# Nanobody substitutions against an HMA domain-containing protein from Oryza

The target, an HMA domain-containing protein from Oryza: MGILVISADLKCCRCKEKLSKILCSLRDKYGIEKTEYEDKDDRVIVRGNFPTDKLRSVIWCKAGRKLIRDIAVVDVWPPPKKPETAGGTTPAPAVANPSARRNGRRYAAQS

The starting nanobody, numbered sequentially rather than by an antibody scheme: EVQLVESGGGLVQAGGSLRLSCVASGISISDELMAWYRQPPGNERDWVATIFEDNTVYADSVKGRFTVSRDNAKNTLYLQMNSLEPEDTATYYCWDEEYDIWGQGTLVTVSS

This is the structural model for those sequences.
Amino acid sequence: MGILVISADLKCCRCKEKLSKILCSLRDKYGIEKTEYEDKDDRVIVRGNFPTDKLRSVIWCKAGRKLIRDIAVVDVWPPPKKPETAGGTTPAPAVANPSARRNGRRYAAQS
Amino acid sequence: EVQLVESGGGLVQAGGSLRLSCVASGISISDELMAWYRQPPGNERDWVATIFEDNTVYADSVKGRFTVSRDNAKNTLYLQMNSLEPEDTATYYCWDEEYDIWGQGTLVTVSS
Repeated sequence: MGILVISADLKCCRCKEKLSKILCSLRDKYGIEKTEYEDKDDRVIVRGNFPTDKLRSVIWCKAGRKLIRDIAVVDVWPPPKKPETAGGTTPAPAVANPSARRNGRRYAAQS
Repeated sequence: EVQLVESGGGLVQAGGSLRLSCVASGISISDELMAWYRQPPGNERDWVATIFEDNTVYADSVKGRFTVSRDNAKNTLYLQMNSLEPEDTATYYCWDEEYDIWGQGTLVTVSS
């Protein structure tokens, strides 16, 4: 079971429509089982039994850099609760890396 | 019927350059989403770069050093590899997304 988290501007109706058409066209070939649009958070969650690296690269290239800011491969979504997150400790990686990340593969490979 | 044949691999010194070719037959590459992958010795196949229409996307490890291009008249996809490093040693494969077809691969060995 694979999970992709796509960061995209979902408040733009044309952008959302184009991304939706791309995901729909790939659904049967790649075995996409669920697509969840979280408009407030500018995220699309794609779940299914697909080769994650292949599908990520295909979505990335078909949509282009104008539609998609990032595609991450994750093992679980939503993330499990962390007991320390409410305190004052900001995860150090979040500060150093955000402006350099344009594609989800680099983001995923960083860990 | 539909075939992809990679060529241009070989032995090259670190810092050198090499251009790989992928000749397609049975399909026209002009409208295809195509990609380069590589398989380092003893490892799994890793994505390198993808091209579709005017869009290109590169893995971070090769960005700025590798360039994908195509020549529609020759029905050929290219991978220009510059500033090669020993970590680029791998068998390089061309892939067509629509038909899920791979070439036989071409070996690139980068010596230090």

Nothing here is measured in the laboratory: all structures and changes in binding come from computation.

## Trial 1: F52N

Binder F52, in CDR2, rests against target C61 and K62. With asparagine in its place, the design is predicted to bind better and becomes the incumbent. N52 touches only C61, which binder L33 now also reaches. The smaller side chain may let neighbouring residues settle closer to the target helix.

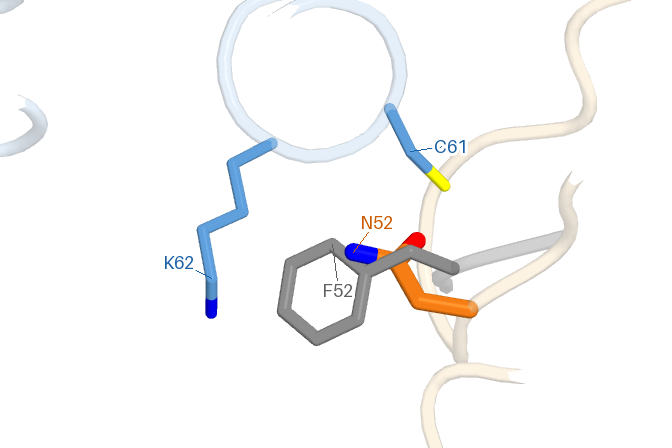
F52N beside target C61 and K62, with the old side chain gray, the new one orange and target residues blue. Only one of the repeated predictions is pictured each time, with dashes for its possible hydrogen bonds; the text counts only contacts that most of the models share.

## Trial 2: Y58M

Binder Y58, in CDR2, has no lasting contact with the target. Methionine is predicted to bind worse, so tyrosine stays. M58 only grazes target R65, and the contacts do not explain the loss.

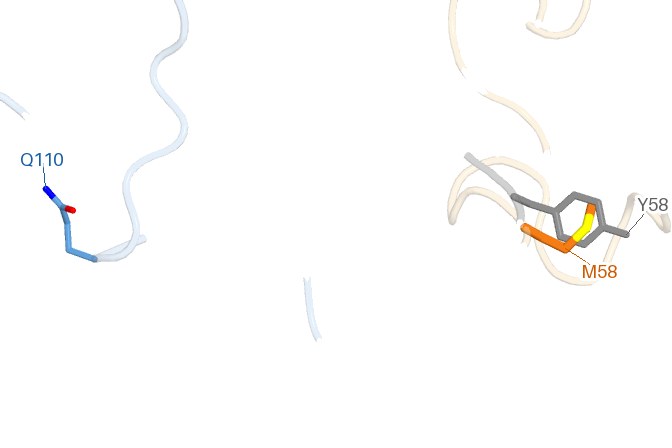
Y58M, shown with target Q110.

## Trial 3: N52I and N55D

Binder N52 and N55 both lie against target C61, and N55 hydrogen-bonds to its backbone. The pair is predicted to bind far worse and is dropped. No reliable complex emerges. Aspartate cannot donate a hydrogen bond as an amide does, and isoleucine adds branching near the backbone; either could be responsible.

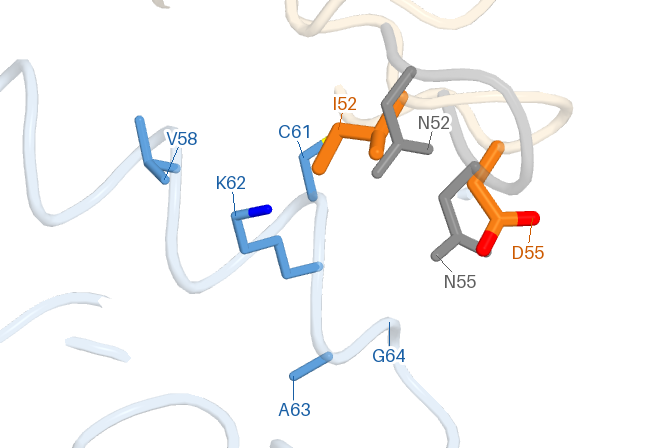
N52I and N55D overlaid on the earlier pose, with target V58 and C61 to G64.

## Trial 4: N52D and Y58F

Binder N52 touches target C61, while Y58 has no regular partner. This variant is predicted to bind worse, leaving the incumbent in place. D52 still meets C61 and F58 remains uninvolved. The cost could lie in the new charge or the missing hydroxyl.

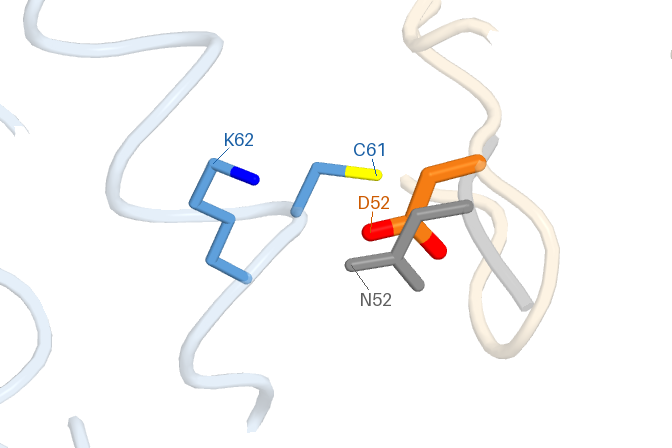
N52D beside target C61 and K62.

## Trial 5: L33E, T50A and E97R

Binder L33, in CDR1, covers target V58, C61 and K62, and T50 meets C61. In CDR3, E97 forms a salt bridge with target K29 and hydrogen-bonds to K29 and Y30. Predicted binding is far worse, and all three substitutions are discarded. The binder has no dependable placement. Charge on a nonpolar patch, reduced packing and arginine facing lysine are all plausible causes.

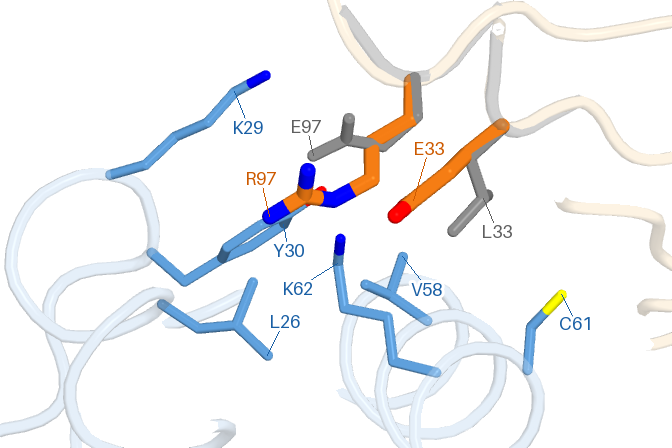
L33E and E97R overlaid on the earlier pose, with target L26, K29, Y30, V58, C61 and K62.

## Trial 6: N52I and A59W

Binder N52 contacts target C61, whereas A59, late in CDR2, makes no consistent contact. The combination is predicted to bind far worse and is set aside. Its placement is again uncertain. Sharing N52I with trial 3 makes isoleucine suspect, although it is never tested alone.

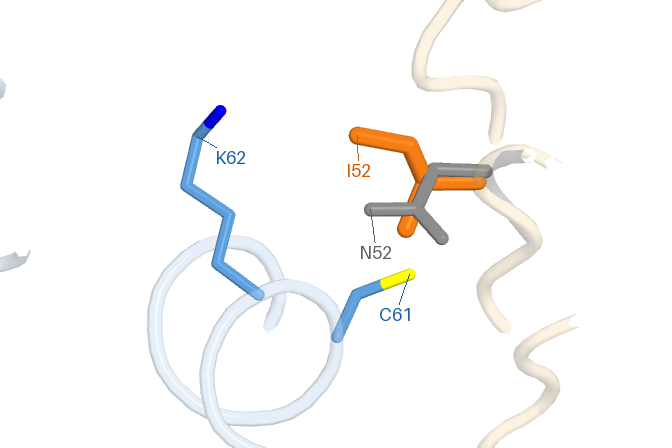
N52I overlaid on the earlier pose, with target C61 and K62.

## Trial 7: T50I and A59L

Binder T50, in CDR2, sits against target C61, and A59 lacks a steady partner. The variant is predicted to bind worse, so neither substitution is kept. I50 reaches target S57 and C61, and L59 brushes R105, but binder V57 loses C61. Isoleucine may crowd its neighbour, though leucine could also contribute.

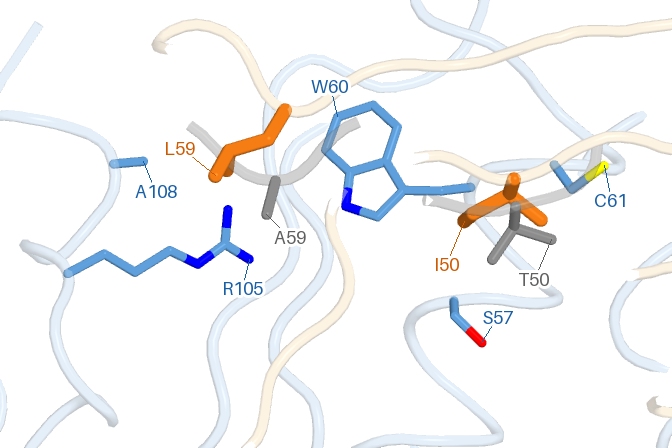
T50I and A59L, with target S57, W60, C61, R105 and A108.

## Trial 8: I51D and E98L

Binder I51, in CDR2, skims target C61, and E98, in CDR3, makes a backbone hydrogen bond to K29. Together the substitutions are predicted to bind better, giving a new incumbent. Both contacts persist while the binder shifts on the target. A backbone bond needs no particular side chain, which may explain why leucine is tolerated, but the source of the gain is unclear.

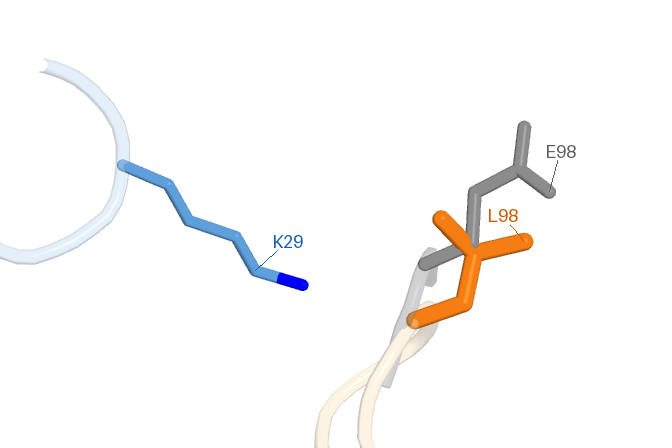
E98L beside target K29.

## Trial 9: N52K and V57A

Binder N52 touches target C61, and V57, in CDR2, spans W60 and C61. The result is predicted to bind far worse and is not retained. K52 scarcely reaches C61, and A57 keeps only W60. Binder Y37 gains hydrogen bonds to target S57 and the D53 backbone, but these apparently cannot offset thinner packing around C61.

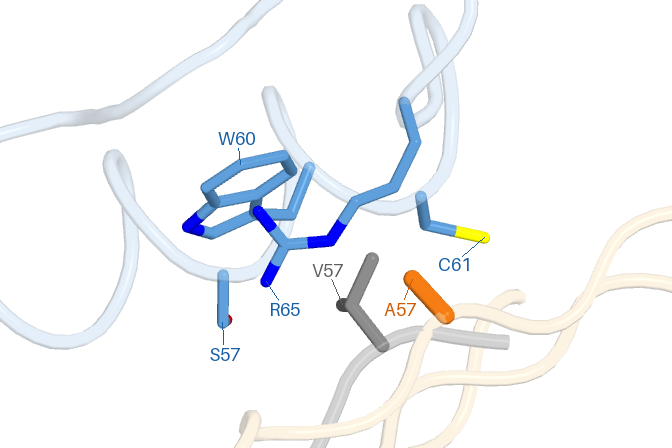
V57A, with target S57, W60, C61 and R65.

## Trial 10: V57Y and L98Q

Binder V57 lies across target W60 and C61, while L98 holds K29 through a backbone hydrogen bond. This pair is predicted to bind far worse, and the incumbent stands. Q98 preserves that bond, and binder E97 gains contact with target V58. Y57 keeps W60 and hydrogen-bonds to R65 but leaves C61, suggesting that the ring fits poorly.

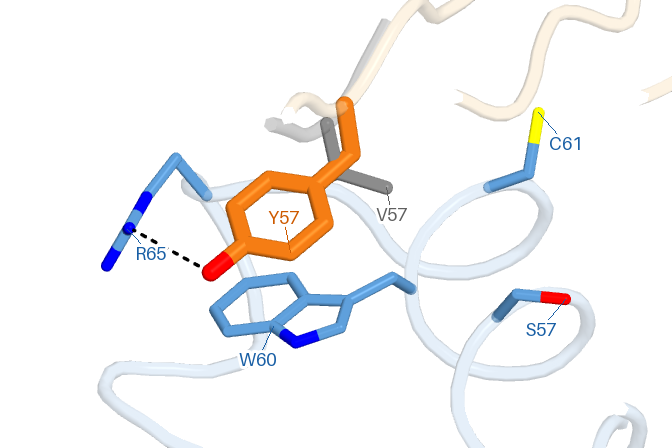
V57Y, with target S57, W60, C61 and R65.

## Trial 11: V57Y

Binder V57, against target W60 and C61, is now replaced on its own. Tyrosine is predicted to bind far worse and is rejected. No trustworthy pose is found. V57Y is therefore enough to account for the previous loss, probably because it is too bulky here.

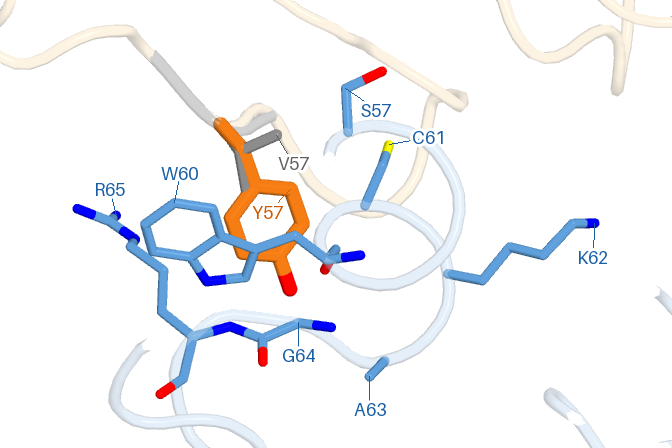
V57Y overlaid on the earlier pose, with target S57 and W60 to R65.

## Trial 12: N55Q

Binder N55, in CDR2, hydrogen-bonds to the target C61 backbone and nestles against C61 and G64. Glutamine is predicted to bind worse, so asparagine remains. Q55 keeps the bond but loses the packing, perhaps because its extra length fits less snugly in this setting.

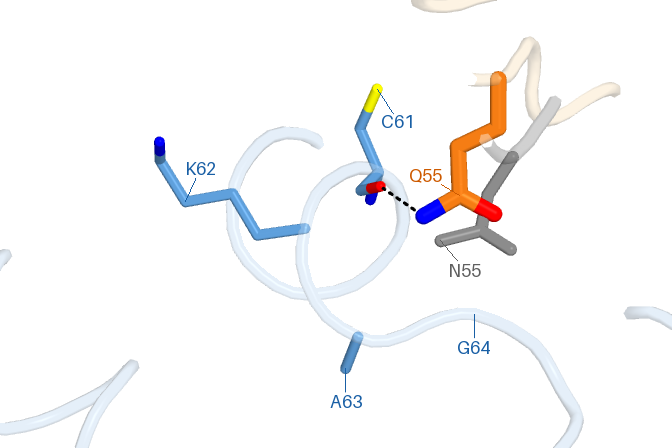
N55Q beside target C61 to G64.

## Trial 13: T50V and N55Q

In the incumbent, binder T50 hydrogen-bonds to target S57 and touches S57 and C61; N55 meets C61 and G64 as before. This combination is predicted to bind better and becomes the incumbent.

V50 retains both packing contacts without the hydrogen bond, and Q55 bonds to the backbones of target C61 and K62. Binder Y37 gains hydrogen bonds to target D53 and S57, and binder D46 a salt bridge with R56, although binder V57 loses C61. Since only T50V separates this design from trial 12, valine makes the difference when Q55 is present. A methyl replacing the hydroxyl may seat the binder better without isoleucine's extra bulk.

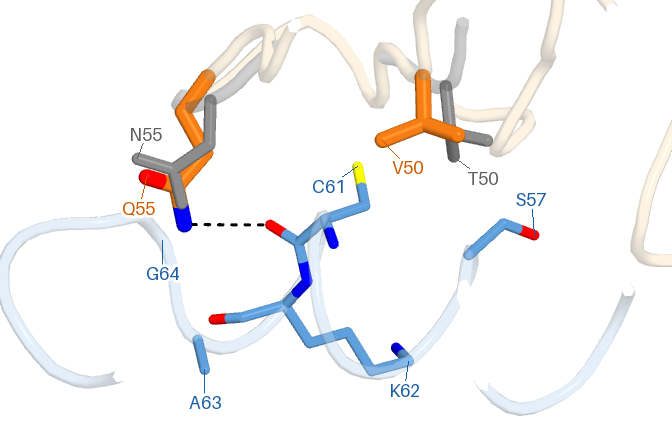
T50V and N55Q, with target S57 and C61 to G64.

## Trial 14: Q55N, V57A and L98T

Binder Q55 bonds to the target backbone at C61 and K62, V57 touches W60 and R65, and L98 only brushes K29. The three together are predicted to bind worse and are not carried forward. N55 contacts C61 without hydrogen bonds, A57 keeps only W60, and T98 still brushes K29. Binder Y58 loses a backbone bond to target R65, and binder E97 trades packing on V58 for K29. A looser hold on the end of the helix is a likely cause.

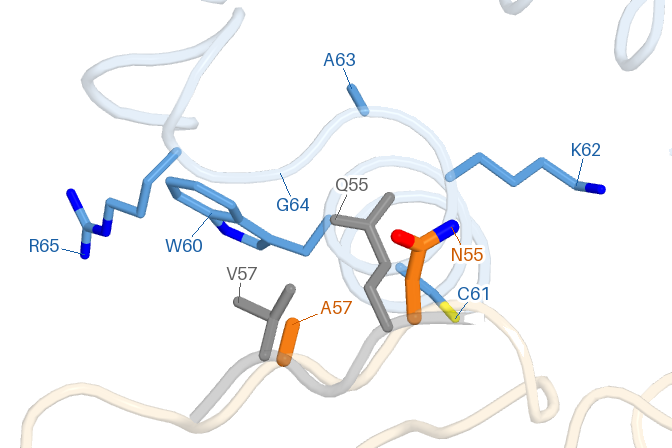
Q55N and V57A, with target W60 to R65.

## Trial 15: N52L, L98F and D100E

Binder N52 meets target C61, L98 grazes K29, and D100, in CDR3, forms a salt bridge with K54. Binding is predicted to be far worse, so the incumbent is unchanged. The modelled complex is unreliable. Leucine may fit poorly at 52, or the longer glutamate may misplace the salt bridge, but no single substitution can be blamed.

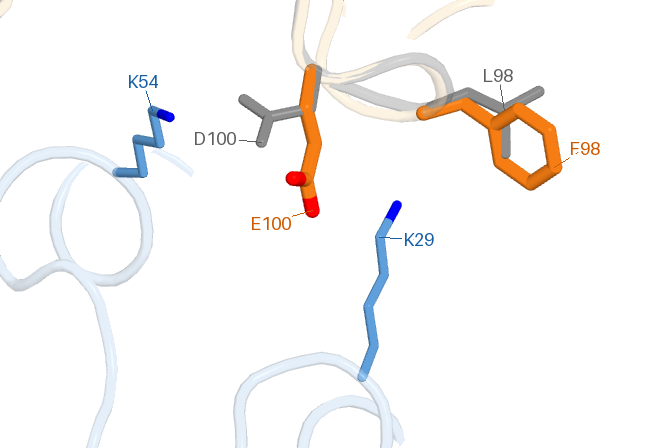
L98F and D100E overlaid on the earlier pose, with target K29 and K54.

## Trial 16: D31N, D51I and L98K

Binder D31, in CDR1, has no stable contact, while D51 and L98 lightly touch target C61 and K29, respectively. This variant is predicted to bind better and takes over as the incumbent. All three positions remain as peripheral as before, so the contacts offer no explanation. The return to I51 suggests that aspartate there is dispensable.

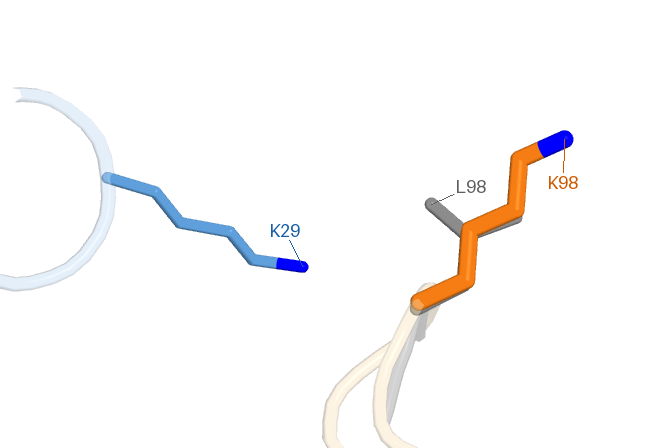
L98K beside target K29.

## The final design

The best design overall carries D31N, T50V, F52N, N55Q and E98K: EVQLVESGGGLVQAGGSLRLSCVASGISISNELMAWYRQPPGNERDWVAVINEDQTVYADSVKGRFTVSRDNAKNTLYLQMNSLEPEDTATYYCWDEKYDIWGQGTLVTVSS

It is predicted to bind far better than the starting nanobody, and its interface is modelled with confidence.

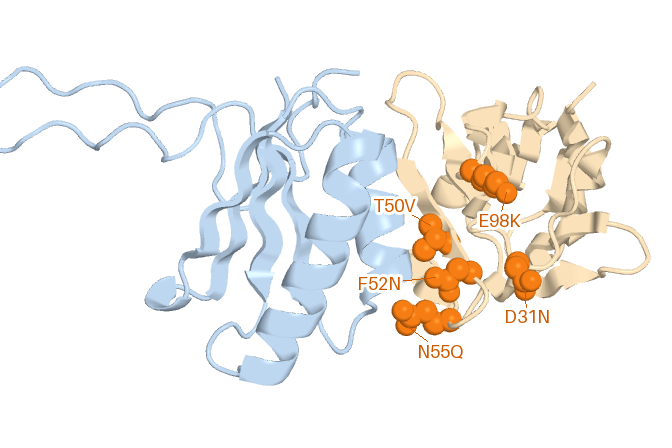
The final complex, with the target pale blue, the binder pale orange and side chains that differ from the start as orange spheres.

## What the predictions favor

The predictions favor compact side chains around the target helix from D53 to K62, especially C61. Binder L33, V50 and V57 supply nonpolar packing, N52 a small neutral amide, and Q55, when paired with V50, hydrogen bonds to the target backbone. Binder W47 covers target S57 and W60, W95 and W102 lie against K54, and Y37 hydrogen-bonds to D53 and S57.

Acidic binder residues meet the target's positive charges: E97 with K29, D100 with K54, D46 with R56 and D60 with R65. These pairs and the tryptophans are features of the modelled interface, not individually tested requirements. Position 98 accepts acidic, nonpolar and basic residues in different backgrounds.

The clearest substitution to avoid is V57Y; Y58M also lowers predicted binding, as does N55Q alongside T50. Variants with alanine at 57, or isoleucine, leucine, aspartate or lysine at 52, all fare worse in the predictions, though always in combination with other substitutions.